The target is the NIF system FeS cluster assembly NifU C-terminal domain-containing protein from a Crocinitomicaceae bacterium.

Target sequence: MSEAQIINPENFGKHRALARKIQEALSELRPYLEADSGNISLVEITDDLVVKVQLHGACVDCSMINMTMKGGVESAIKNVAPEVTAIEAINI

Starting antibody Fv, numbered sequentially along each chain: VH: EVQLVQSGAEVKKPGSSVKVSCKASGYFFLLLDMHWVRQAPGQGLEWIGEIIPYYDITKYNQKFKDRATLTVDKSTSTAYMELSSLRSEDTAVYYCARIKTLKLSGAFAVWGQGTLVTVSS VL: DIQMTQSPSSVSASVGDRVTITCKASQSIGSSLAWYQQKPGKSPKLLIYKANNLMSGVPSRFSDSGSGTDFTLTISSLQPEDFATYFCQQHYSSPPTFGGGTKVEIK

This is the structural model for those sequences.
């Protein structure tokens, strides 16, 4: 997956430093995803500090696996950015 | 890489309970759910259930739903399986196991070493 | 629940033999089948998942064929380290279920 899959990069303007921390945390997760197509992209950081991510290759109908992935991502992000209020996954 | 280390063997009497621990090594304990599988002597494997460590959300095999309890301790990266109202037919090796990837795959790529639970009077 | 029926329950074989083990699902599971190897006193080791996806480090003499309900694990030339018990497992739907096992023994 490439940086071209990041949706709305201009949305990080005033949150650029926070976005960098989050991107770094997500990069550390990618080897554990063992994804032939499974990557994760930072999409948006809202003014309320809600972080929206897109999970590529995730199982749409597999609720337990999707919840596990969301929990792991949320843990990794909040570890480096405790100011984040919530994590929202797109396309799960 | 990721290793799963289980508690030692136990001998129990019928009607009692057992709690088996499974300590995960590795930074990303919360990334993947934990599964529990057992194997009676000379027999096949039987899935007990799974838990999502971050949310404490569980799913159980219907056979065990009234007797099994899966929990986690996030601070120690340890999962637990408790089985109550033990019977002699619960004598088995109990395994914790992890799925292949976060992608749709229910195949178990990482296994603990197993914990023998013997139920006898 | 999807029942997995594995045969034979045991096979006696010599080093170099071709060994085949069959696994039948009670309903279609597509290609969502895994194979495990288990040696005495050890935990299962995943060999193959999702029809012919060999795990890293698994020798190419192991292969899987089939789809739907009927699957075959083949060891093309048996080696000394392959004497073990083999299990199939469907990973199509919850609960995951396993075959009864096939013990491959020295003749």
């Amino acid at each position: 997956m490439s940086e071209a899959q990041i949706i709305n990069p201009e949305n990080f303007g005033k949150h650029r430093a926070l976005a960098r921390k989050i991107q770094e945390a997500l990069s550390e997760l990618r080897p554990y995803l063992e994804a032939d197509s499974g990557n994760i992209s930072l999409v948006e950081i809202t003014d309320d500090l809600v972080v929206k991510v897109q999970l590529h290759g995730a199982c749409v109908d597999c609720s337990m696996i999707n919840m596990t992935m969301k929990g792991g991502v949320e843990s990794a992000i909040k570890n480096v950015a405790p100011e984040v209020t919530a994590i929202e996954a797109i396309n799960i | 890489e990721v290793q799963l280390v289980q508690s030692g063997a136990e001998v129990k009497k019928p009607g009692s309970s057992v709690k088996v621990s499974c300590k995960a090594s590795g930074y990303f304990f919360l990334l993947l759910d934990m599964h529990w599988v057992r194997q009676a002597p000379g027999q096949g494997l039987e899935w007990i259930g799974e838990i999502i460590p971050y949310y404490d959300i569980t799913k159980y095999n219907q056979k065990f739903k009234d007797r099994a309890t899966l929990t986690v301790d996030k601070s120690t990266s340890t999962a637990y399986m408790e089985l109550s109202s033990l019977r002699s037919e619960d004598t088995a090796v109990y395994y914790c196991a992890r799925i292949k990837t976060l992608k749709l795959s229910g195949a178990f790529a990482v296994w603990g070493q197993g914990t023998l639970v013997t139920v006898s009077s | 629940d999807i029942q997995m029926t594995q045969s034979p329950s045991s096979v006696s074989a010599s080093v170099g033999d071709r060994v085949t083990i069959t696994c039948k699902a009670s309903q279609s599971i597509g290609s969502s089948l895994a194979w495990y190897q288990q040696k005495p006193g050890k935990s299962p080791k995943l060999l193959i998942y999702k029809a012919n996806n060999l795990m890293s480090g698994v020798p190419s003499r192991f292969s899987d064929s089939g789809s739907g309900t009927d699957f075959t694990l083949t060891i093309s030339s048996l080696q000394p380290e392959d004497f073990a018990t083999y299990f199939c497992q469907q990973h199509y739907s919850s609960p995951p279920t396993f075959g009864g096992g096939t013990k491959v023994e020295i003749k």

All structures and binding changes here are computed predictions, not measurements.

## Mutant 1: heavy Y27F and Y54N

Heavy Y27F removes a hydroxyl in CDR-H1, and heavy Y54N trades a ring for a small amide in CDR-H2. The starting design has no reliable pose, so neither tyrosine has known contacts. With these edits, the binder is predicted to bind less readily. The mutant cannot be placed either, leaving the loss unexplained, and the start remains the incumbent.

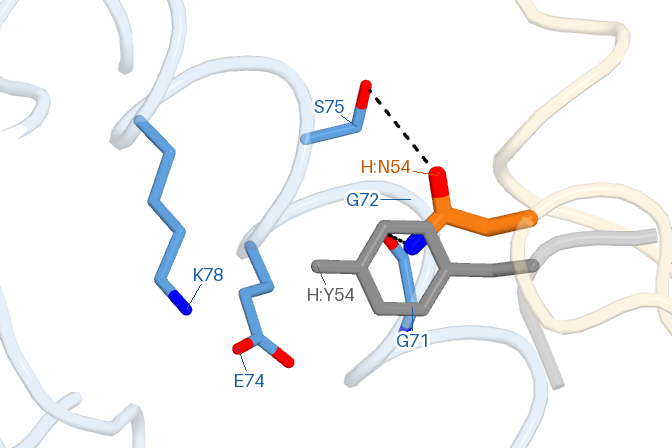
Heavy Y54N, old side chain gray and new orange, with target G71, E74, S75 and K78 in blue. Here and below, any dashes link polar atoms that lie close in one sampled model; the text goes by what most predictions agree on, which may be fewer bonds.

## Mutant 2: light S31N and S32Y

Light S31N and S32Y enlarge neighboring CDR-L1 serines whose contacts are unknown. As modeled, the pair appears to leave binding about the same. No dependable pose emerges, and neither edit is kept.

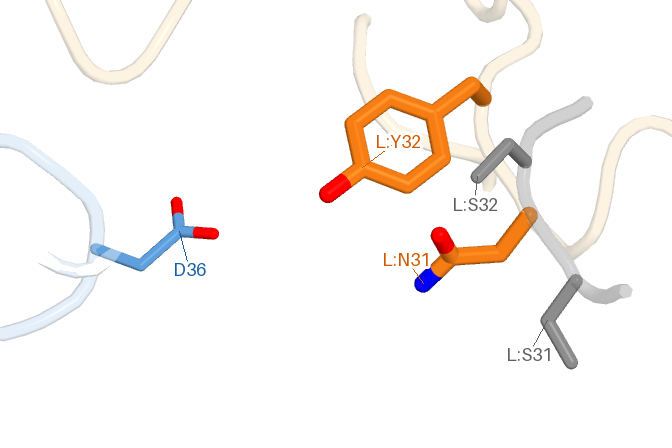
Light S31N and S32Y with target D36.

## Mutant 3: heavy D33N and L104R

Heavy D33N removes a negative charge from CDR-H1, and heavy L104R adds a positive one to CDR-H3, in a binder still unplaced. Under these edits, the interface is expected to become stronger, and the mutant becomes the incumbent.

A credible pose appears, with heavy N33 hydrogen-bonding to and packing against target T68, which heavy R104 only grazes. The neutral amide may suit this spot because it is easier to bury than a carboxylate, but neither edit is tested alone.

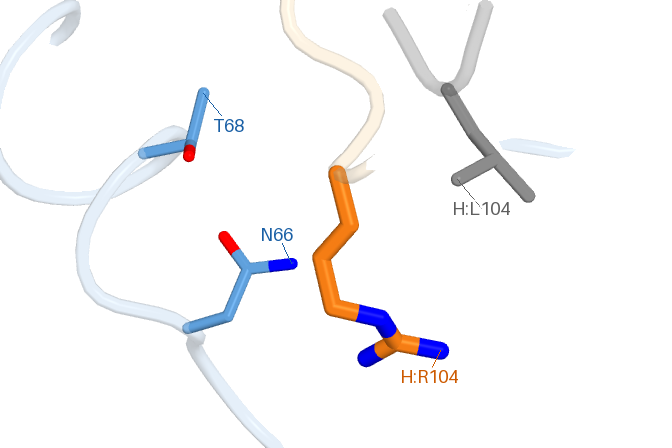
Heavy L104R with target N66 and T68, the old binder laid onto the new pose.

## Mutant 4: heavy L31Y and Y55R

Heavy L31Y enlarges a leucine lying against target L29, Y32 and G72. Heavy Y55R replaces a tyrosine that rests on target M67, K70 and G71 and hydrogen-bonds to E74. The computed outcome is a greatly destabilized complex, and the edits are dropped. The pose is no longer reliable. Crowding near target G72, loss of the ring over G71, or both could be responsible.

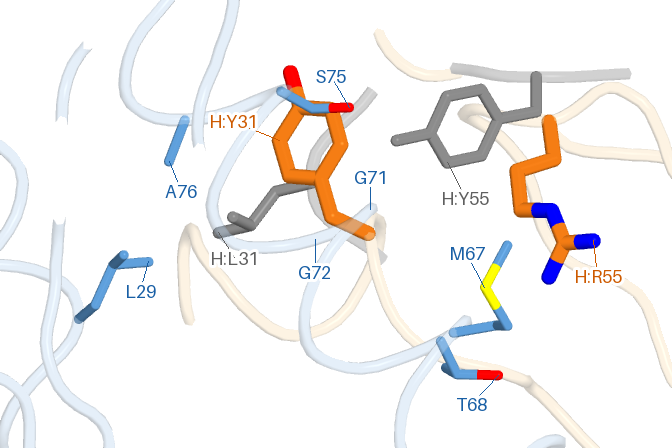
Heavy L31Y and Y55R with target L29, M67, G71 and G72.

## Mutant 5: heavy L30F and L102P

Heavy L30F alters a residue with a backbone hydrogen bond to target S75. Heavy L102P replaces a leucine that contacts target Y32 and M69 and bonds backbone to backbone with that tyrosine. In this mutant, predicted recognition roughly equals that of the incumbent, which stays.

The pose shifts. Heavy F30 meets target S75 and forms a main-chain hydrogen bond with G72, while heavy P102, lacking a backbone NH, only brushes the target. Heavy L32 and T101 also leave target Y32. A gain at heavy 30 may offset a loss at heavy 102.

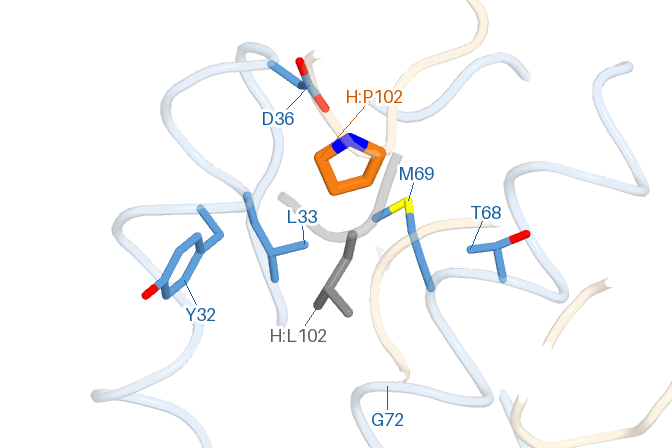
Heavy L102P with target Y32, D36 and M69.

## Mutant 6: heavy N33P and Y55Q

Heavy N33P replaces the amide bonded to target T68, and heavy Y55Q replaces the tyrosine contacting target M67, K70, G71 and E74. For this pair, the predicted binding verdict is strongly unfavorable, and the incumbent stands. No trustworthy pose remains. Proline cannot reproduce the side-chain hydrogen bond and glutamine lacks an aromatic face, so either could contribute.

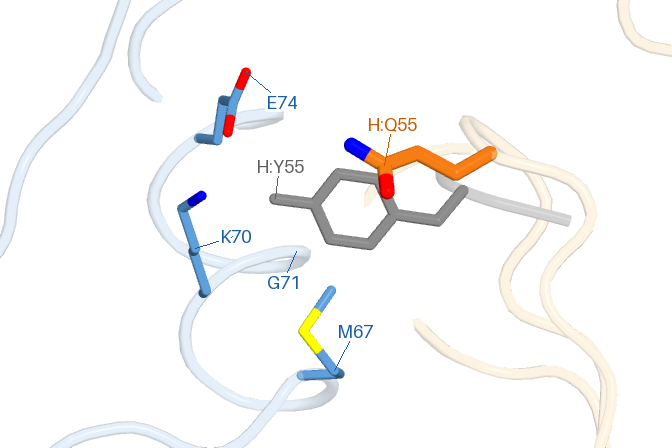
Heavy Y55Q with target M67, K70, G71 and E74, the mutant laid onto the earlier design's pose.

## Mutant 7: heavy Y54N and R104N

Heavy Y54N removes a ring that now lies on target G71, E74 and S75, while heavy R104N replaces an arginine skimming target T68. The binder is now predicted to bind far less readily, and both edits are discarded. It cannot be placed with confidence. Heavy Y54N also features in the loss of mutant 1, making the missing ring the likelier cause, though it is never isolated.

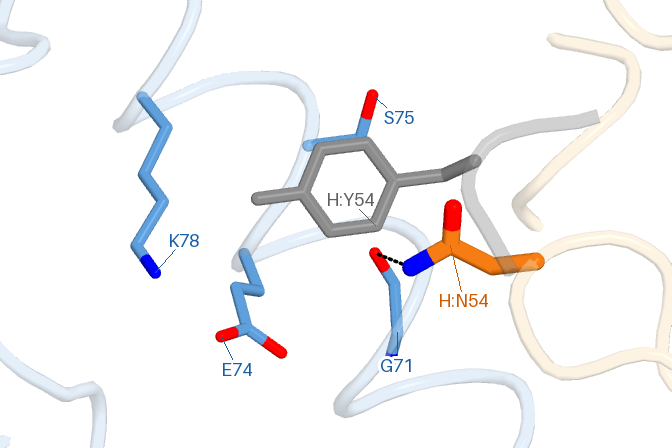
Heavy Y54N with target G71, E74, S75 and K78.

## Mutant 8: heavy F28Q and light K50N

Heavy F28Q replaces a ring packed against target S75 and N79. Light K50N removes a CDR-L2 lysine salt-bridged to target E34 and D36. Modeled together, the edits appear to impair binding and are not kept. The pose becomes uncertain, and the cost could lie in lost packing, lost charge pairing or both.

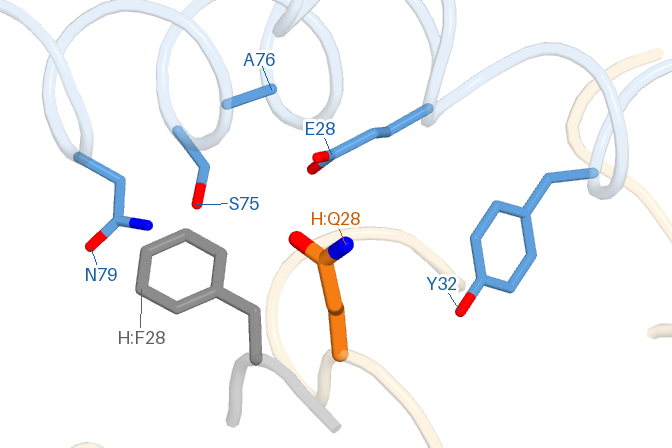
Heavy F28Q with target E28, Y32, S75 and N79.

## Mutant 9: heavy L32F

Heavy L32F puts an aromatic ring in place of a leucine touching target Y32. Under this edit, the interface is expected to strengthen, giving a new incumbent.

Heavy F32 keeps the same partner, but the pose moves. Heavy Y27 now reaches target Y32, and heavy F28 gains a backbone hydrogen bond to it while trading target S75 for L29. Heavy Y55 leaves target K70, and heavy T101 leaves target Y32. The gain belongs to this single edit, probably because the ring seats CDR-H1 better around the target tyrosine.

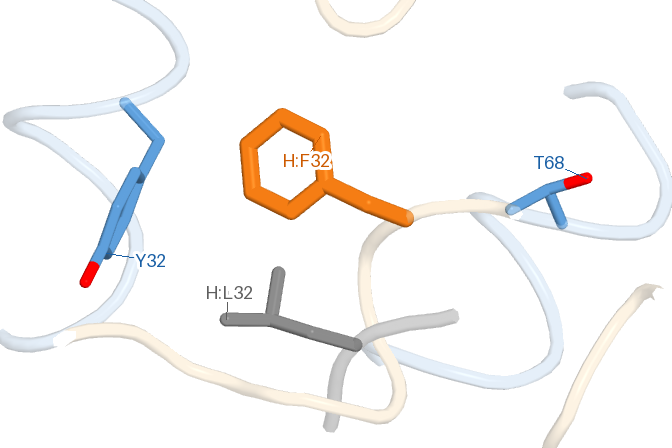
Heavy L32F with target Y32 and T68.

## Mutant 10: heavy I52V and R104A

Heavy I52V trims a side chain on target M67 and T68, and heavy R104A truncates one on target N66. The computed outcome leaves the complex about as stable, so the incumbent stays. Heavy V52 keeps its partners and, with heavy E50 and K59, reaches target M64. Heavy A104 makes no lasting contact, and heavy F28 loses its backbone bond to target Y32. These changes may roughly cancel.

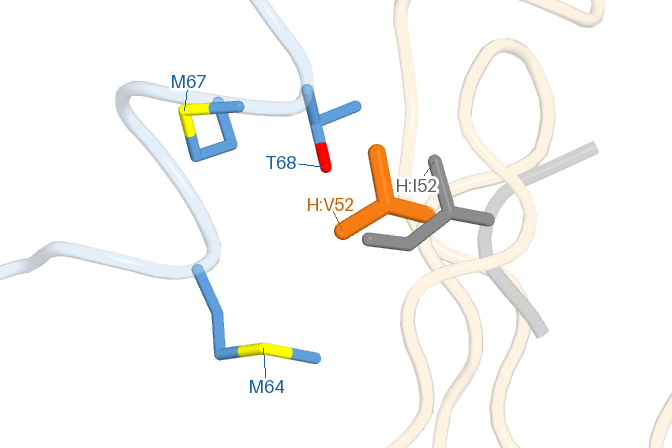
Heavy I52V with target M64, M67 and T68.

## Mutant 11: heavy F28V and F32K

Heavy F28V shrinks a residue spanning target E28, L29 and Y32, and heavy F32K replaces another ring on that tyrosine. In this mutant, predicted recognition is poorer than in the incumbent, which is retained.

Heavy K32 forms a salt bridge with target D36, but the pose shifts. Heavy V28 keeps only its packing against target Y32, which heavy Y27 and L31 no longer touch. The new charge pair apparently cannot repay the lost nonpolar packing.

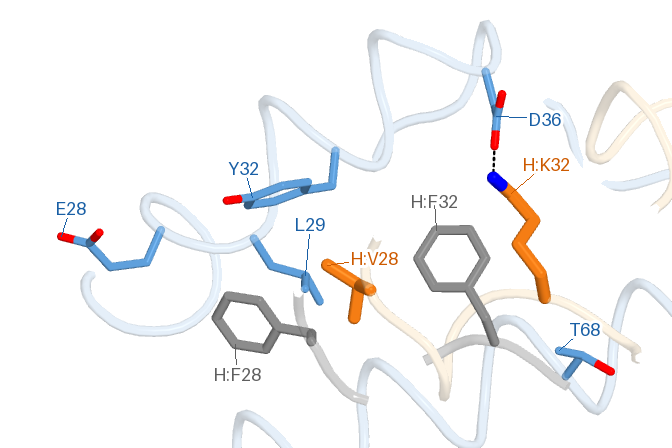
Heavy F28V and F32K with target E28, L29, Y32 and D36.

## Mutant 12: heavy R104T

Heavy R104T swaps the long, charged residue on target N66 for a short, polar one. The predicted binding verdict is favorable, and the edit is carried forward.

Heavy T104 has no persistent partner here, yet heavy E50, I52 and K59 all gain packing against target M64. That methionine is also engaged with heavy A104 in mutant 10, suggesting that removing the arginine lets CDR-H2 settle closer.

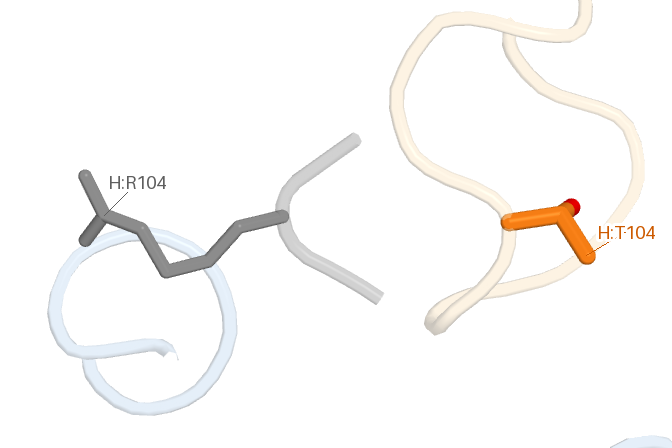
Heavy R104T, the old binder laid onto the new pose, with no target residue close enough to draw.

## Mutant 13: heavy I52Q and S105W

Heavy I52Q puts a polar side chain where isoleucine meets target M64, M67 and T68. Heavy S105W enlarges a serine with no stable contact. The binder is now expected to bind much less readily, and neither edit survives.

Heavy W105 covers target M64, I65 and T68, but heavy Q52 retains only target T68. Heavy K59 loses target M64, and heavy Y27 and L102 lose their packing against target Y32. The amide may suit the methionines poorly, or the tryptophan may displace its neighbors.

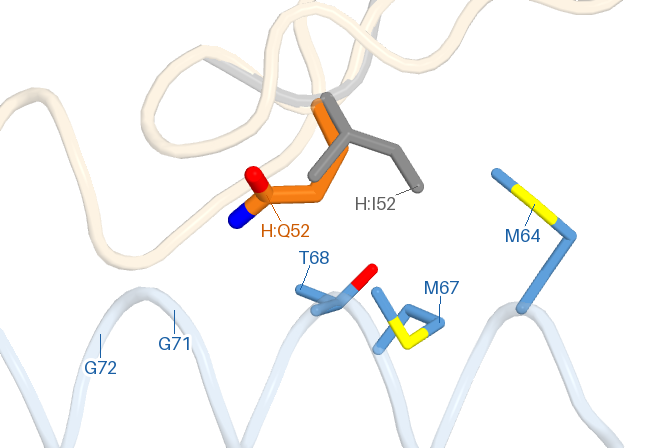
Heavy I52Q with target M64, M67 and T68.

## Mutant 14: heavy L30F and L102I

Heavy L30F replaces a leucine resting on target S75. Heavy L102I reshapes one that contacts target Y32 and M69 and has a backbone hydrogen bond to D36. As modeled, the pair appears to enhance binding, and this mutant becomes the incumbent.

Heavy F30 again bonds main chain to main chain with target G72, and heavy I102 preserves the leucine's contacts, although heavy Y54 loses a hydrogen bond to target E74. Comparison with mutant 5 suggests that isoleucine serves better than proline, but the backgrounds differ.

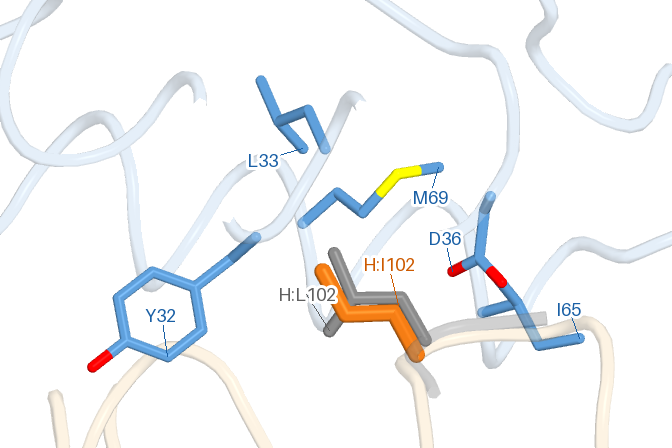
Heavy L102I with target Y32, D36 and M69.

## Mutant 15: heavy I99L and T104S

Heavy I99L changes a residue without a steady target partner. Heavy T104S removes a methyl from a threonine that, in this incumbent, hydrogen-bonds to target D36. Under these edits, the interface is predicted to become stronger, and both are kept. Heavy L99 still has no partner and heavy S104 only grazes target D36, so the contacts do not explain the gain.

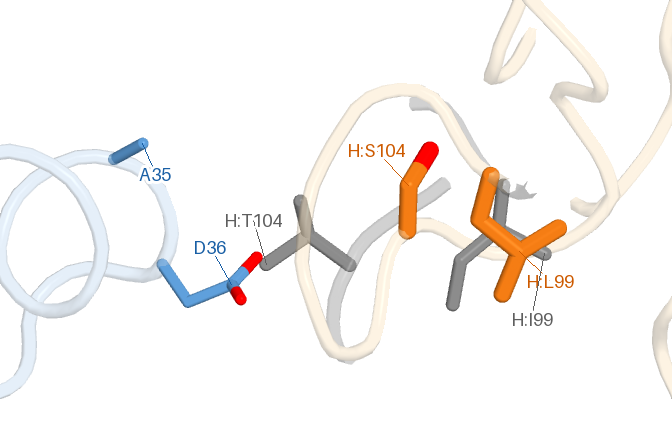
Heavy T104S and I99L with target A35 and D36.

## Mutant 16: heavy Y27Q and L31V

Heavy Y27Q replaces a ring in faint contact with target Y32, and heavy L31V shortens the leucine against target Y32 and G72. The computed outcome is a severely destabilized complex, and the incumbent stands. The mutant has no reliable pose. Together with mutant 4, this suggests that heavy 31 needs leucine's size and shape, though each mutant carries a second edit.

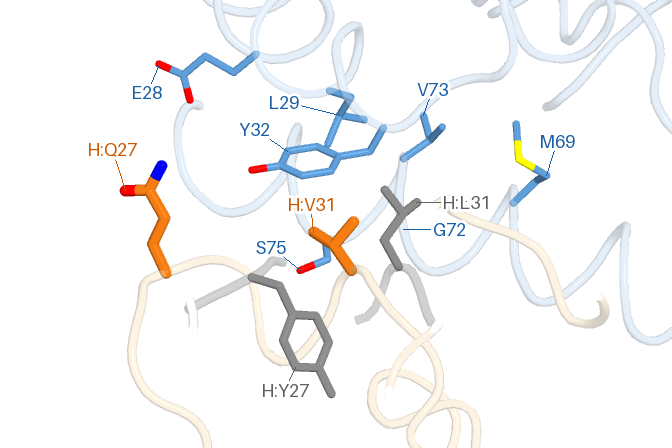
Heavy L31V and Y27Q with target L29, Y32 and G72.

## Mutant 17: heavy F32Y and A107P

Heavy F32Y adds a hydroxyl to the ring on target Y32, and heavy A107P replaces a CDR-H3 alanine with no consistent contact. In this mutant, predicted recognition is poorer than in the incumbent, so both edits are dropped.

The new tyrosine still meets target Y32 and heavy I102 gains target L33, but heavy E50, I52 and K59 all lose target M64. That loss may explain the result, whether the hydroxyl or a stiffer loop causes it.

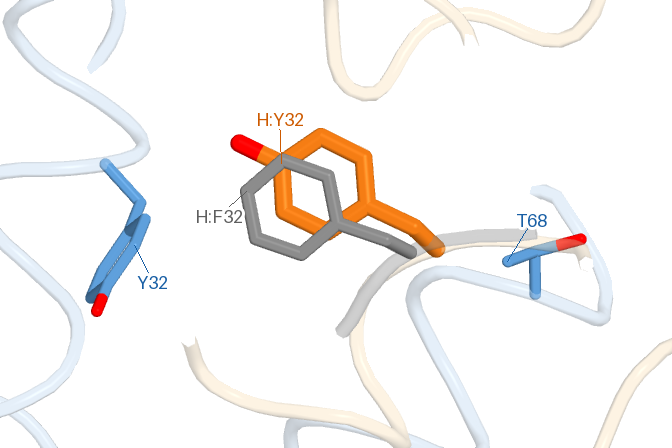
Heavy F32Y with target Y32 and T68.

## The final design and what the target wants

The best design is mutant 15, which has a confident modeled interface and is predicted to bind far better than the start. It carries heavy L30F, L32F, D33N, I99L, L102I and L104S, with the light chain unchanged.

Final sequence: VH: EVQLVQSGAEVKKPGSSVKVSCKASGYFFFLFNMHWVRQAPGQGLEWIGEIIPYYDITKYNQKFKDRATLTVDKSTSTAYMELSSLRSEDTAVYYCARLKTIKSSGAFAVWGQGTLVTVSS VL: DIQMTQSPSSVSASVGDRVTITCKASQSIGSSLAWYQQKPGKSPKLLIYKANNLMSGVPSRFSDSGSGTDFTLTISSLQPEDFATYFCQQHYSSPPTFGGGTKVEIK

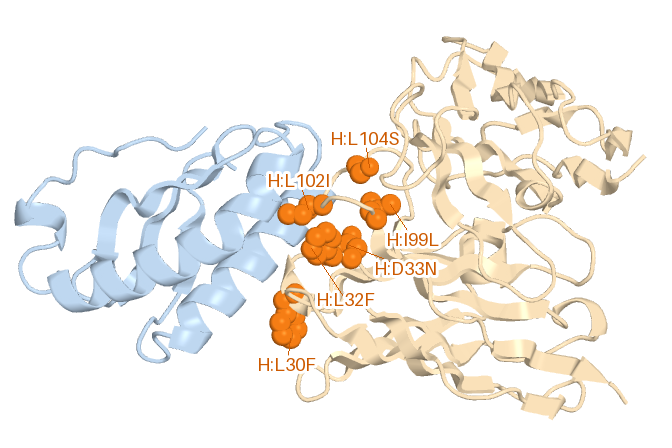
The whole final complex, target pale blue and binder pale orange, with side chains that differ from the start as orange spheres.

The predictions favor a largely nonpolar heavy-chain surface laid across the target's helices. In CDR-H1, that means phenylalanines at heavy 28 and 32 and leucine at heavy 31 around target Y32, heavy F30 beside target G72 and S75, and a neutral amide at heavy 33 for target T68. In CDR-H2, they favor a branched aliphatic residue at heavy 52 against target M64 and M67, supported by heavy E50 and K59, and tyrosines at heavy 54 and 55 over target G71 and E74. In CDR-H3, heavy T101 and the backbone at heavy 102 and 103 hydrogen-bond to target D36. Heavy 102 suits isoleucine or leucine against target Y32 and M69, and heavy 104 does best small and polar.

The predictions disfavor mutants that trade the contacting aromatics or heavy I52 for polar residues, resize heavy L31, or give up target M64, and no mutant that adds a proline improves. These cautions come from paired edits, so individual blame is uncertain. A new salt bridge or bulky contact is not expected to help if it costs the packing around target Y32 and M64.